# Minibinder variants against an Anaeromyxobacter SAM-dependent methyltransferase

A lone phenylalanine marks this site on the SAM-dependent methyltransferase from Anaeromyxobacter. It sits on a helix beside a strand in which glutamates alternate with nonpolar residues.

Target sequence: MKRTAKLALRNREALAAALDEFLPETGEVLELGSGTGEHAVFLAARFPALAWQPSDPDPEARASVRAWAKEARLPNLRPPLDLDLVAPAWRRRRAGAVLCVNVLHVTPPACAAALCGGAAEVLPAGGPLCVYGPFSHRGAPLAGRLARFDAELRAHDPALGVREVEALAEEAARAGLRLEAELELPAVEGDRLLVFRRGG

Starting binder, 86 residues: METVELDFTSIRAASVQPSKLGPRRAVLTLRNSRGIIMRVHMLPSDAQAVLRAFERNPGRKALLPVKPGSNRRLLRRIGRFLRALA

In silico complex, binder last:
């Protein structure tokens, strides 16, 4: 029942340290695409003053989140919701921050626009959308492990792949979000935290 | 007059470039001693003020005056980031 994604977790300490600078001090963090739940549990433990709301449309992912949550016994970690990025239900919610970890490269391209549009509706003015995962920059060719990973994704499904920071920032701008910060984290080549703010 | 403390003790390099995301934005790039790279999208005048403070105070702390028209919230956030990176 518990599922693990060991490679994806290598940056979790650095990610938590970076998020400390961008997340509000209190309120809800809505996580979309929580997957195994390992980031949700780790981050909820690190930020006990925040209400951590995991979600995933996959019932096996939600079962994994529940299994990790049962083991961790964190009062601020809520049960996972059945939310889908492209569906309207999550847009009716309100949250102080929206977090998306390791999702966009393994989903169709339309999910970036849906994430940005929904975050603009969910967040207060000045609230952050935080997106973590592998990204490239337009005009900079992929190399090394990131290029091989991208090729593997595209071989599985040509719609998948490492996304460009600029392309996501353009979708965010159309939704009224502005890219505030981009942090390259050291443990996995290409991994970045992108922080967008509503308003401005 | 309001000031922001900028702790450059761990910062090895800084630069400012125009943003690809619009003509009224600049990108301040900071790289620390551990190779972490941070890019902040901000007003060009604020980005240049931070860069100038780094150039005058390499490896040291500096006080940056917050001028009218500056994005005070973002400058304070940058101050907190630099302390966390130090």
């Amino acid at each position: 029942m518990k599922r693990t994604a060991k490679l994806a977790l290598r940056n979790r300490e650095a990610l938590a340290a970076a998020l400390d600078e961008f997340l509000p001090e209190t309120g809800e963090v809505l996580e979309l695409g929580s997957g195994t739940g390992e980031h949700a549990v780790f981050l909820a433990a690190r930020f006990p003053a925040l209400a951590w709301q995991p979600s995933d449309p996959d019932p096996e992912a939600r079962a994994s989140v529940r299994a990790w949550a049962k083991e961790a016994r964190l009062p601020n970690l809520r049960p996972p919701l059945d939310l889908d990025l492209v569906a309207p239900a999550w847009r009716r919610r309100r949250a102080g921050a929206v977090l998306c970890v390791n999702v966009l490269h393994v989903t169709p391209p339309a999910c970036a626009a849906a994430l940005c549009g929904g975050a603009a509706e969910v967040l207060p003015a000045g609230g952050p959308l935080c997106v973590y995962g592998p990204f490239s920059h337009r005009g900079a060719p992929l190399a090394g492990r990131l290029a091989r990973f991208d090729a593997e994704l595209r071989a599985h499904d040509p719609a998948l792949g490492v996304r460009e920071v600029e392309a996501l920032a353009e979708e965010a701008a159309r939704a009224g979000l502005r890219l505030e910060a981009e942090l390259e984290l050291p443990a996995v080549e290409g991994d970045r935290l992108l922080v967008f703010r509503r308003g401005g | 007059m309001e000031t922001v403390e900028l702790d450059f003790t761990s910062i090895r390099a800084a630069s400012v470039q125009p943003s690809k995301l619009g003509p009224r934005r600049a990108v301040l790039t900071l790289r620390n001693s551990r190779g972490i790279i941070m890019r902040v999208h901000m007003l060009p005048s604020d980005a240049q003020a931070v860069l100038r403070a780094f150039e005058r105070n390499p490896g040291r702390k500096a006080l940056l005056p917050v001028k009218p028209g500056s994005n005070r919230r973002l400058l304070r956030r940058i101050g907190r980031f630099l302390r966390a990176l130090a």

The phenylalanine is target F22. The binder lays helix 2 against it and pairs strand 4 with the backbone of target E180, E182 and E184. Every structure and effect described here comes from a computational prediction, with nothing measured in the laboratory. Each mutant is built on and compared with the current lead, initially the starting binder.

## 1. R77N/A84L

In binder helix 2, R77 rests on target F22 and forms a salt bridge with E180, while A84 grazes target E21. The pair is predicted to be very harmful. No reliable pose emerges. Asparagine probably lacks the reach to replace arginine, though A84L may contribute.

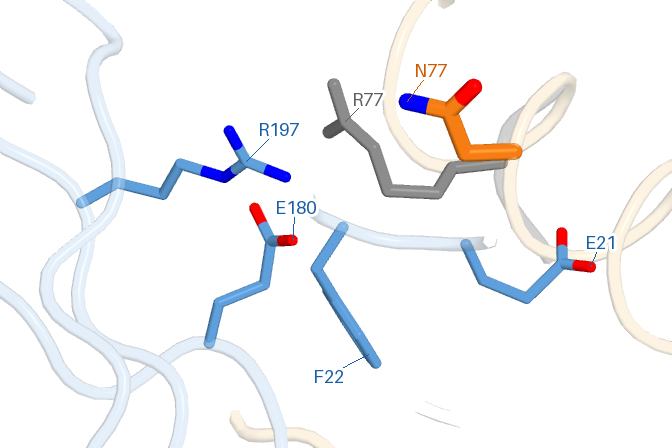
R77N laid onto the earlier pose, with the old side chain gray, the new one orange, and target E21, F22, E180 and R197 blue. Dashes in these pictures mark polar contacts in a single prediction; the text counts only contacts that most of the models share.

## 2. L21A/R25K

Binder loop residue L21 packs against target A169 and L179, and binder R25 hydrogen-bonds to the L179 backbone. Changing both is predicted to be harmful. A21 makes no steady contact, while K25 loses the hydrogen bond yet stays near the positive target R178. Either loss could loosen the loop.

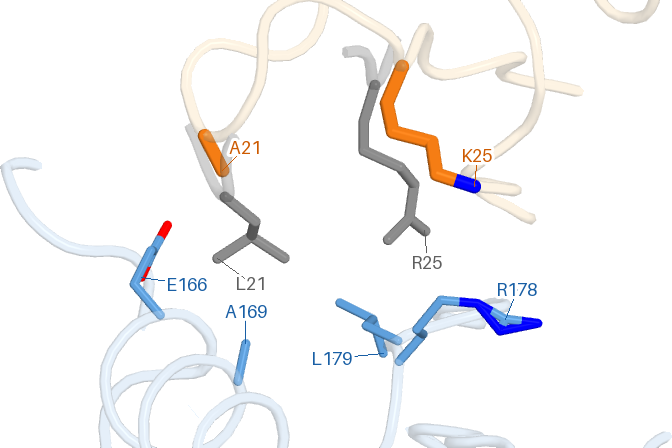
L21A/R25K with target E166, A169, R178 and L179.

## 3. R25G/A84L

This mutant removes the binder side chain that bonds to target L179 and enlarges the alanine near target E21. It is predicted to be harmful. The binder cannot be placed confidently, so a floppier loop and crowding by leucine both remain possible causes.

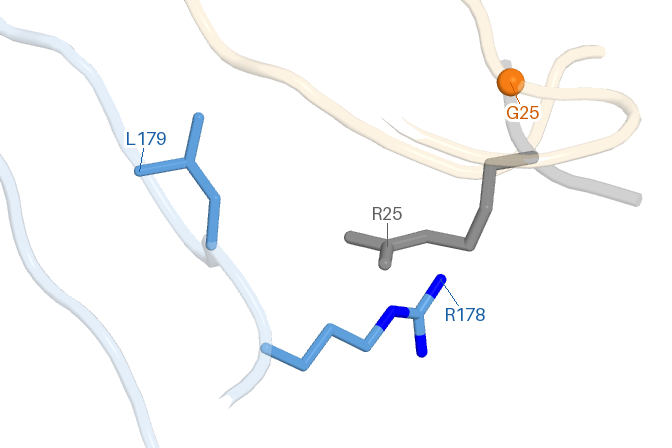
R25G beside target R178 and L179.

## 4. I37L/R77A

Binder I37, on strand 4, meets target E184 through backbone pairing and packing, while binder R77 spans target F22 and E180. The substitutions are predicted to be harmful, and the pose is uncertain. Alanine presumably gives up the arginine's contacts, but the leucine's share is unknown.

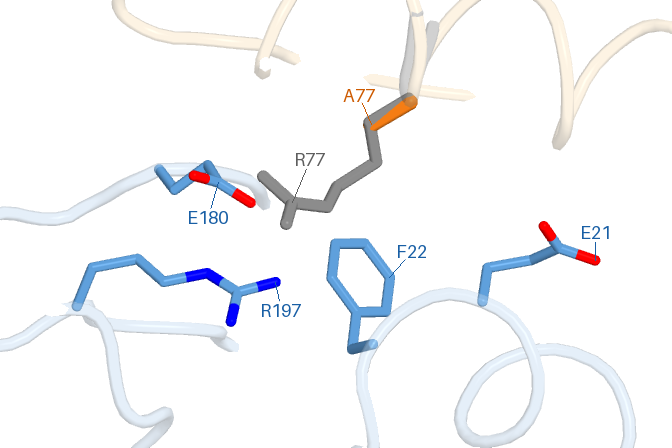
R77A laid onto the earlier pose, with target E21, F22, E180 and R197.

## 5. R25N/R77P

Two binder arginines change, one bonded to the target L179 backbone and the other to target E180. The combination is predicted to be severely harmful. No dependable complex results. Proline lacks a backbone amide hydrogen and may distort helix 2, compounding any loss in the loop.

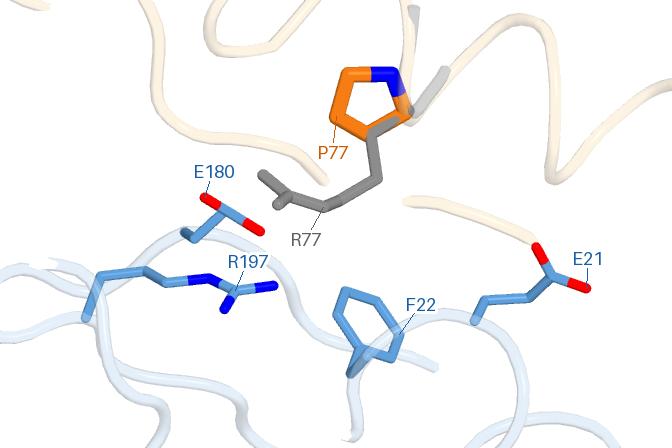
R77P superimposed on the earlier pose, near target E21, F22, E180 and R197.

## 6. L21Y/R77Y

Tyrosines replace binder L21, which lies on target A169 and L179, and binder R77, which engages target F22 and E180. The exchange is predicted to be harmless but brings no clear gain, so the current lead stays.

The pose shifts. Y21 lies against target R178 and hydrogen-bonds to the L179 backbone, while Y77 covers target A17, A18, E21 and L183. New packing may offset the lost salt bridges, including that of binder R39 with target E184.

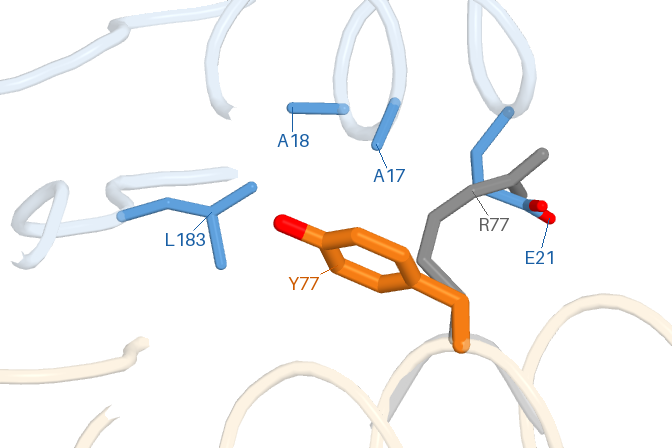
R77Y with target A17, A18, E21 and L183, the old binder laid onto the new pose.

## 7. R39N/L74Y

Binder R39 forms salt bridges from strand 4 to target E182 and E184, and L74 in binder helix 2 leans on target E180. This mutant is predicted to be harmful. Its placement is unresolved. Losing a positive charge beside two glutamates is a plausible cause, as is the tyrosine's bulk.

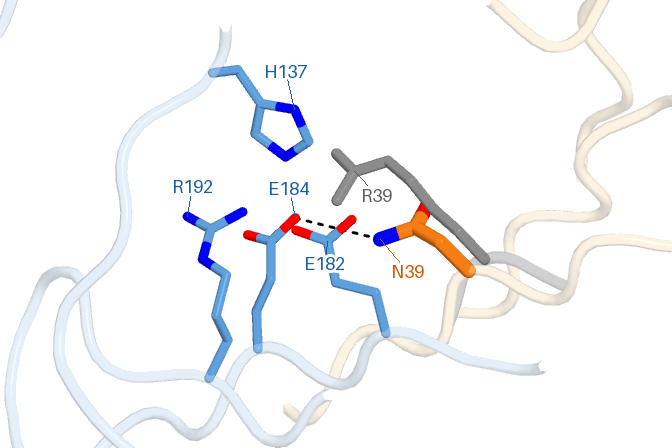
R39N among target H137, E182, E184 and R192.

## 8. R80I/F81W

On binder helix 2, R80 pairs with the charge of target E21, and F81 contacts target E21 and F22. Replacing them is predicted to be strongly harmful. No convincing pose is found. Tryptophan may be too large for this spot, and isoleucine cannot keep the salt bridge.

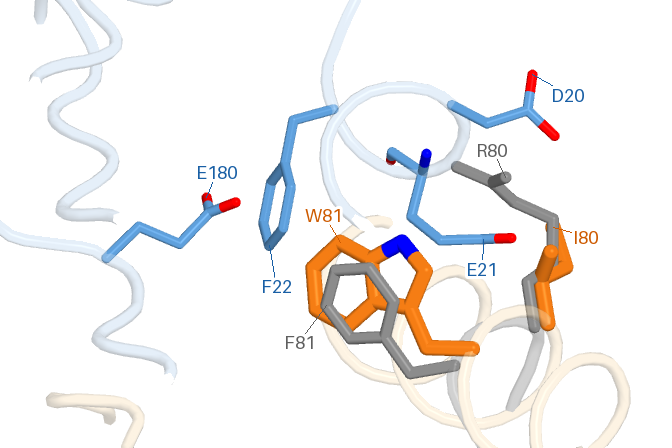
R80I/F81W laid onto the earlier pose, with target D20, E21, F22 and E180.

## 9. V40F/H41Q

In binder strand 4, V40 only brushes target E180 and A181, while H41 packs against target L179 and E180 and pairs with the E180 backbone. Together the mutations are predicted to be helpful, and this mutant becomes the current lead.

F40 now sits on target A181, and Q41 keeps the histidine's contacts. The ring probably fills space over the small alanine, although neither mutation is tested alone.

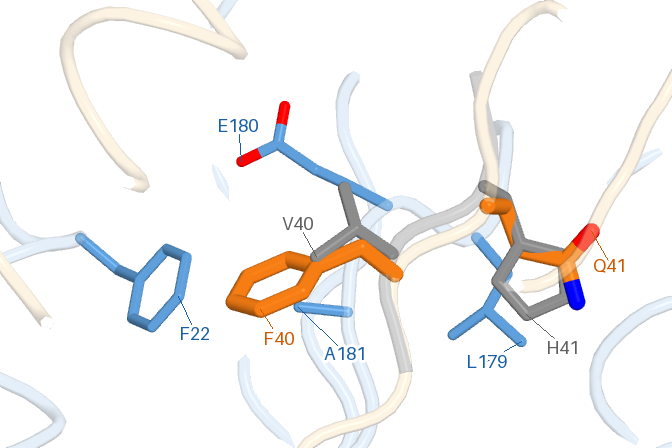
V40F/H41Q with target F22, L179, E180 and A181.

## 10. I37Y/M38T

Binder strand neighbours I37 and M38 touch target E184 and L183, respectively. Their replacement is predicted to be very harmful, leaving no trustworthy pose. Short, polar threonine may suit the nonpolar L183 poorly, and the tyrosine could add its own cost.

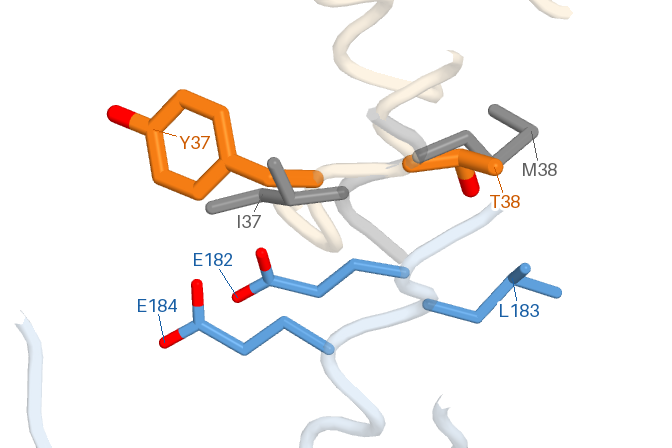
I37Y/M38T overlaid on the earlier pose, with target E182, L183 and E184.

## 11. L21Y/M38V

Binder L21 contacts target A169 and L179, and binder M38 contacts target L183. This pair is predicted to be helpful, and both mutations join V40F/H41Q in the current lead.

Y21 and V38 keep the same partners. Elsewhere, binder F40 and F81 gain packing on target F22, while F81 leaves target A18 and binder R77 loses a hydrogen bond to the target E21 backbone. Better burial of F22 may explain the gain, which cannot be assigned to either mutation.

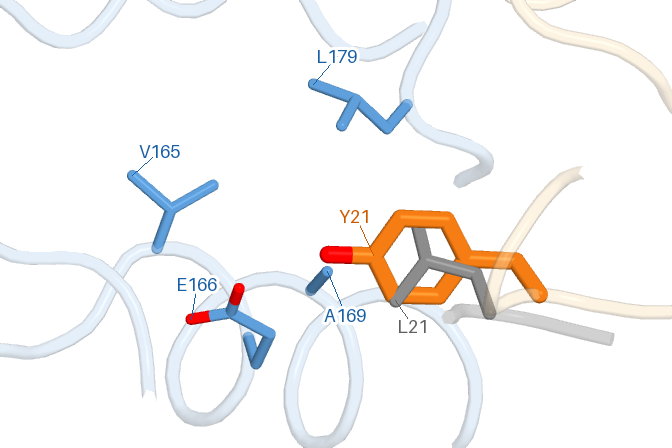
L21Y beside target V165, E166, A169 and L179.

## 12. L74D/R80L

In the current lead, binder L74 rests against target E180, and binder R80 scarcely reaches target E21. The mutations are predicted to be severely harmful. The binding geometry is uncertain, but aspartate would put a negative charge beside E180, making repulsion a likely contributor.

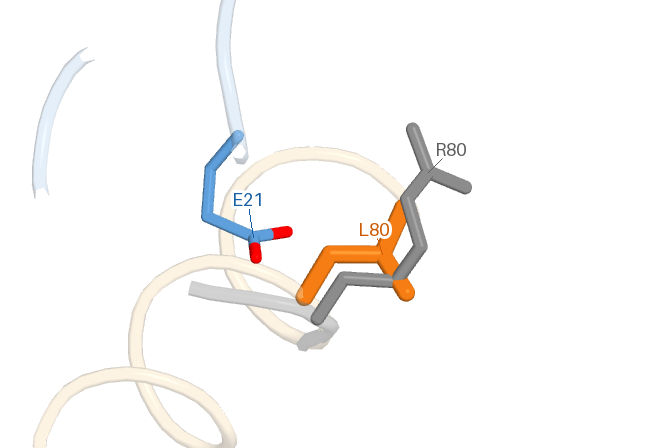
R80L laid onto the earlier pose, next to target E21.

## 13. R25Y/R77V

Binder R25 bonds to the target L179 backbone, while binder R77 touches target F22 and R197 and bridges to E180. This mutant is predicted to be harmful. Y25 packs against and hydrogen-bonds to target R178, and V77 retains only F22. Binder R73 takes over the E180 salt bridge, apparently without making up for the lost contacts.

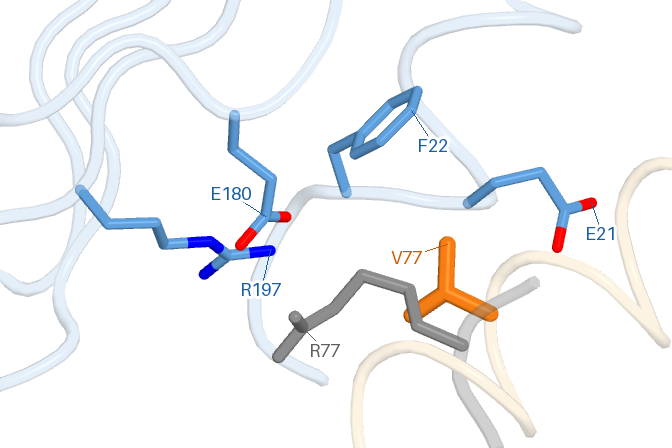
R77V with target E21, F22, E180 and R197.

## 14. I37Y/R39Y

Binder I37 lies on target E184, and binder R39 pairs with the charges of target E182 and E184. Two tyrosines here are predicted to be very harmful. Backbone pairing survives and Y39 hydrogen-bonds to E184, but both salt bridges vanish, and binder F81 loses target F22. Lost charge pairing probably matters, though I37Y also appears in the very harmful mutant 10.

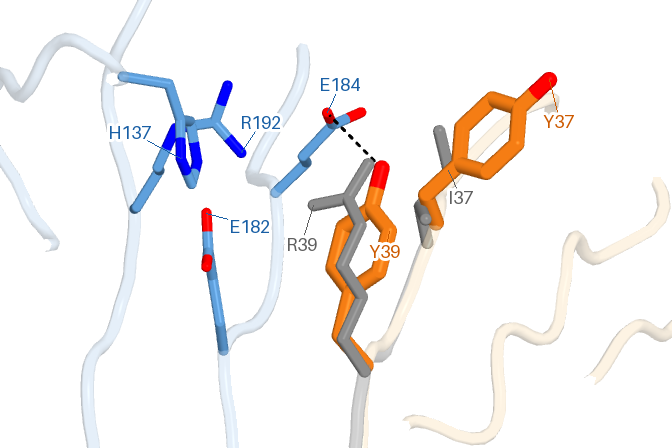
I37Y/R39Y among target H137, E182, E184 and R192.

## 15. R25Y/I37R

The binder residues replaced are R25, bonded to the target L179 backbone, and I37, packed against target E184. The change is predicted to be harmful. R37 adds a salt bridge to E184, and binder Q41 gains a backbone hydrogen bond to target R178. Y25 lies against R178 without the L179 bond. That loss may count, but the contacts do not clearly explain the result.

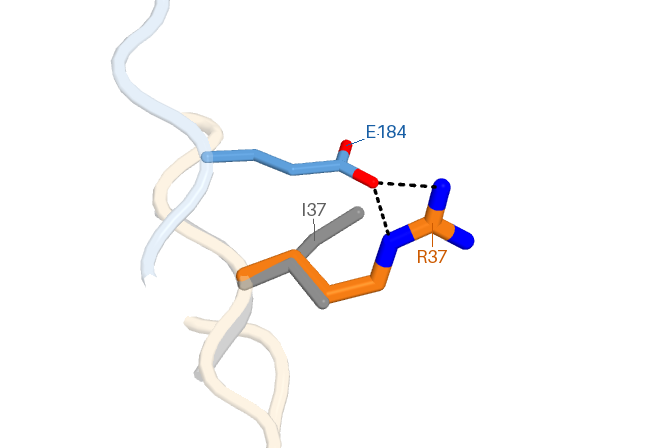
I37R beside target E184.

## 16. V38M/F81L

Binder V38, against target L183, reverts to methionine, and binder F81, touching target E21, F22 and L183, becomes leucine. The pair is predicted to be helpful and is carried forward.

M38 keeps L183, and L81 contacts target A18, E21 and F22. Binder I36 gains target L185 and binder R77 regains its bond to the E21 backbone, although binder F40 leaves F22. A longer strand residue and a smaller helix residue may fit together better around L183.

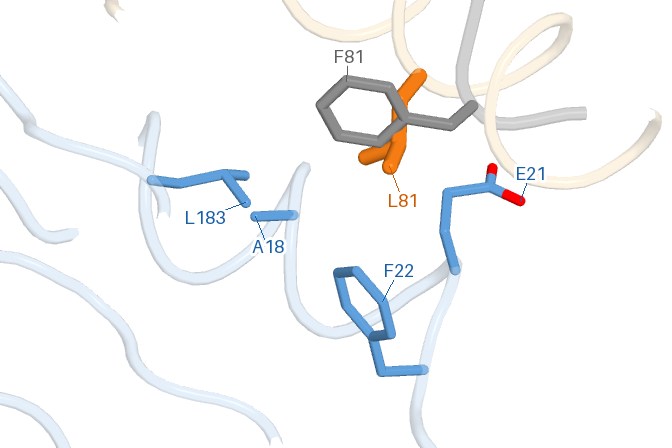
F81L with target A18, E21, F22 and L183.

## The resulting design and the target's preferences

Mutant 16 is the best design overall and is predicted to be far better than the start, from which it differs by L21Y/V40F/H41Q/F81L.

Final sequence: METVELDFTSIRAASVQPSKYGPRRAVLTLRNSRGIIMRFQMLPSDAQAVLRAFERNPGRKALLPVKPGSNRRLLRRIGRLLRALA

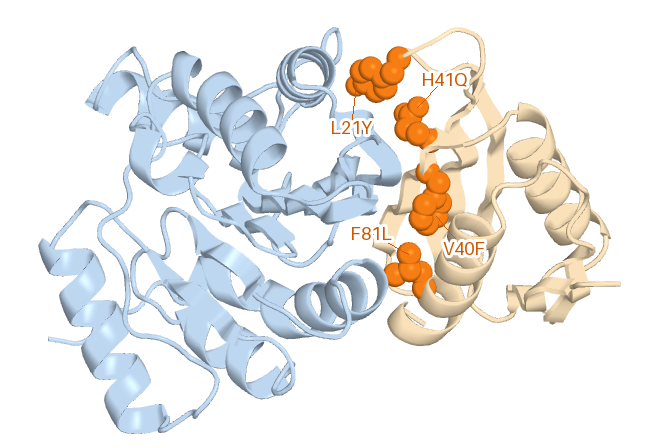
The final complex, with the target pale blue, the binder pale orange and side chains that differ from the start as orange spheres.

The predictions favor a binder strand whose positions 37, 39 and 41 pair with the backbone of target E184, E182 and E180. The preferred side chains are isoleucine at 37, arginine at 39 to meet two glutamates, and glutamine at 41. Between them, a nonpolar residue at 38 covers target L183, and phenylalanine at 40 covers target A181.

On the flanks, the predictions favor tyrosine at binder position 21 over target A169 and L179, with arginine retained at 25. In helix 2 they favor leucines at 74 and 81 and arginines at 77 and 80, together engaging target E21, F22 and E180. Tyrosine at 77 is tolerated alongside Y21 in a shifted pose.

Because every mutant carries two mutations, the warnings are inferences. The predictions disfavor short side chains or proline at binder position 77, a neutral residue at 39, alanine at 21, tyrosine at 37, threonine at 38, an acid at 74, tryptophan at 81 and leucine at 84.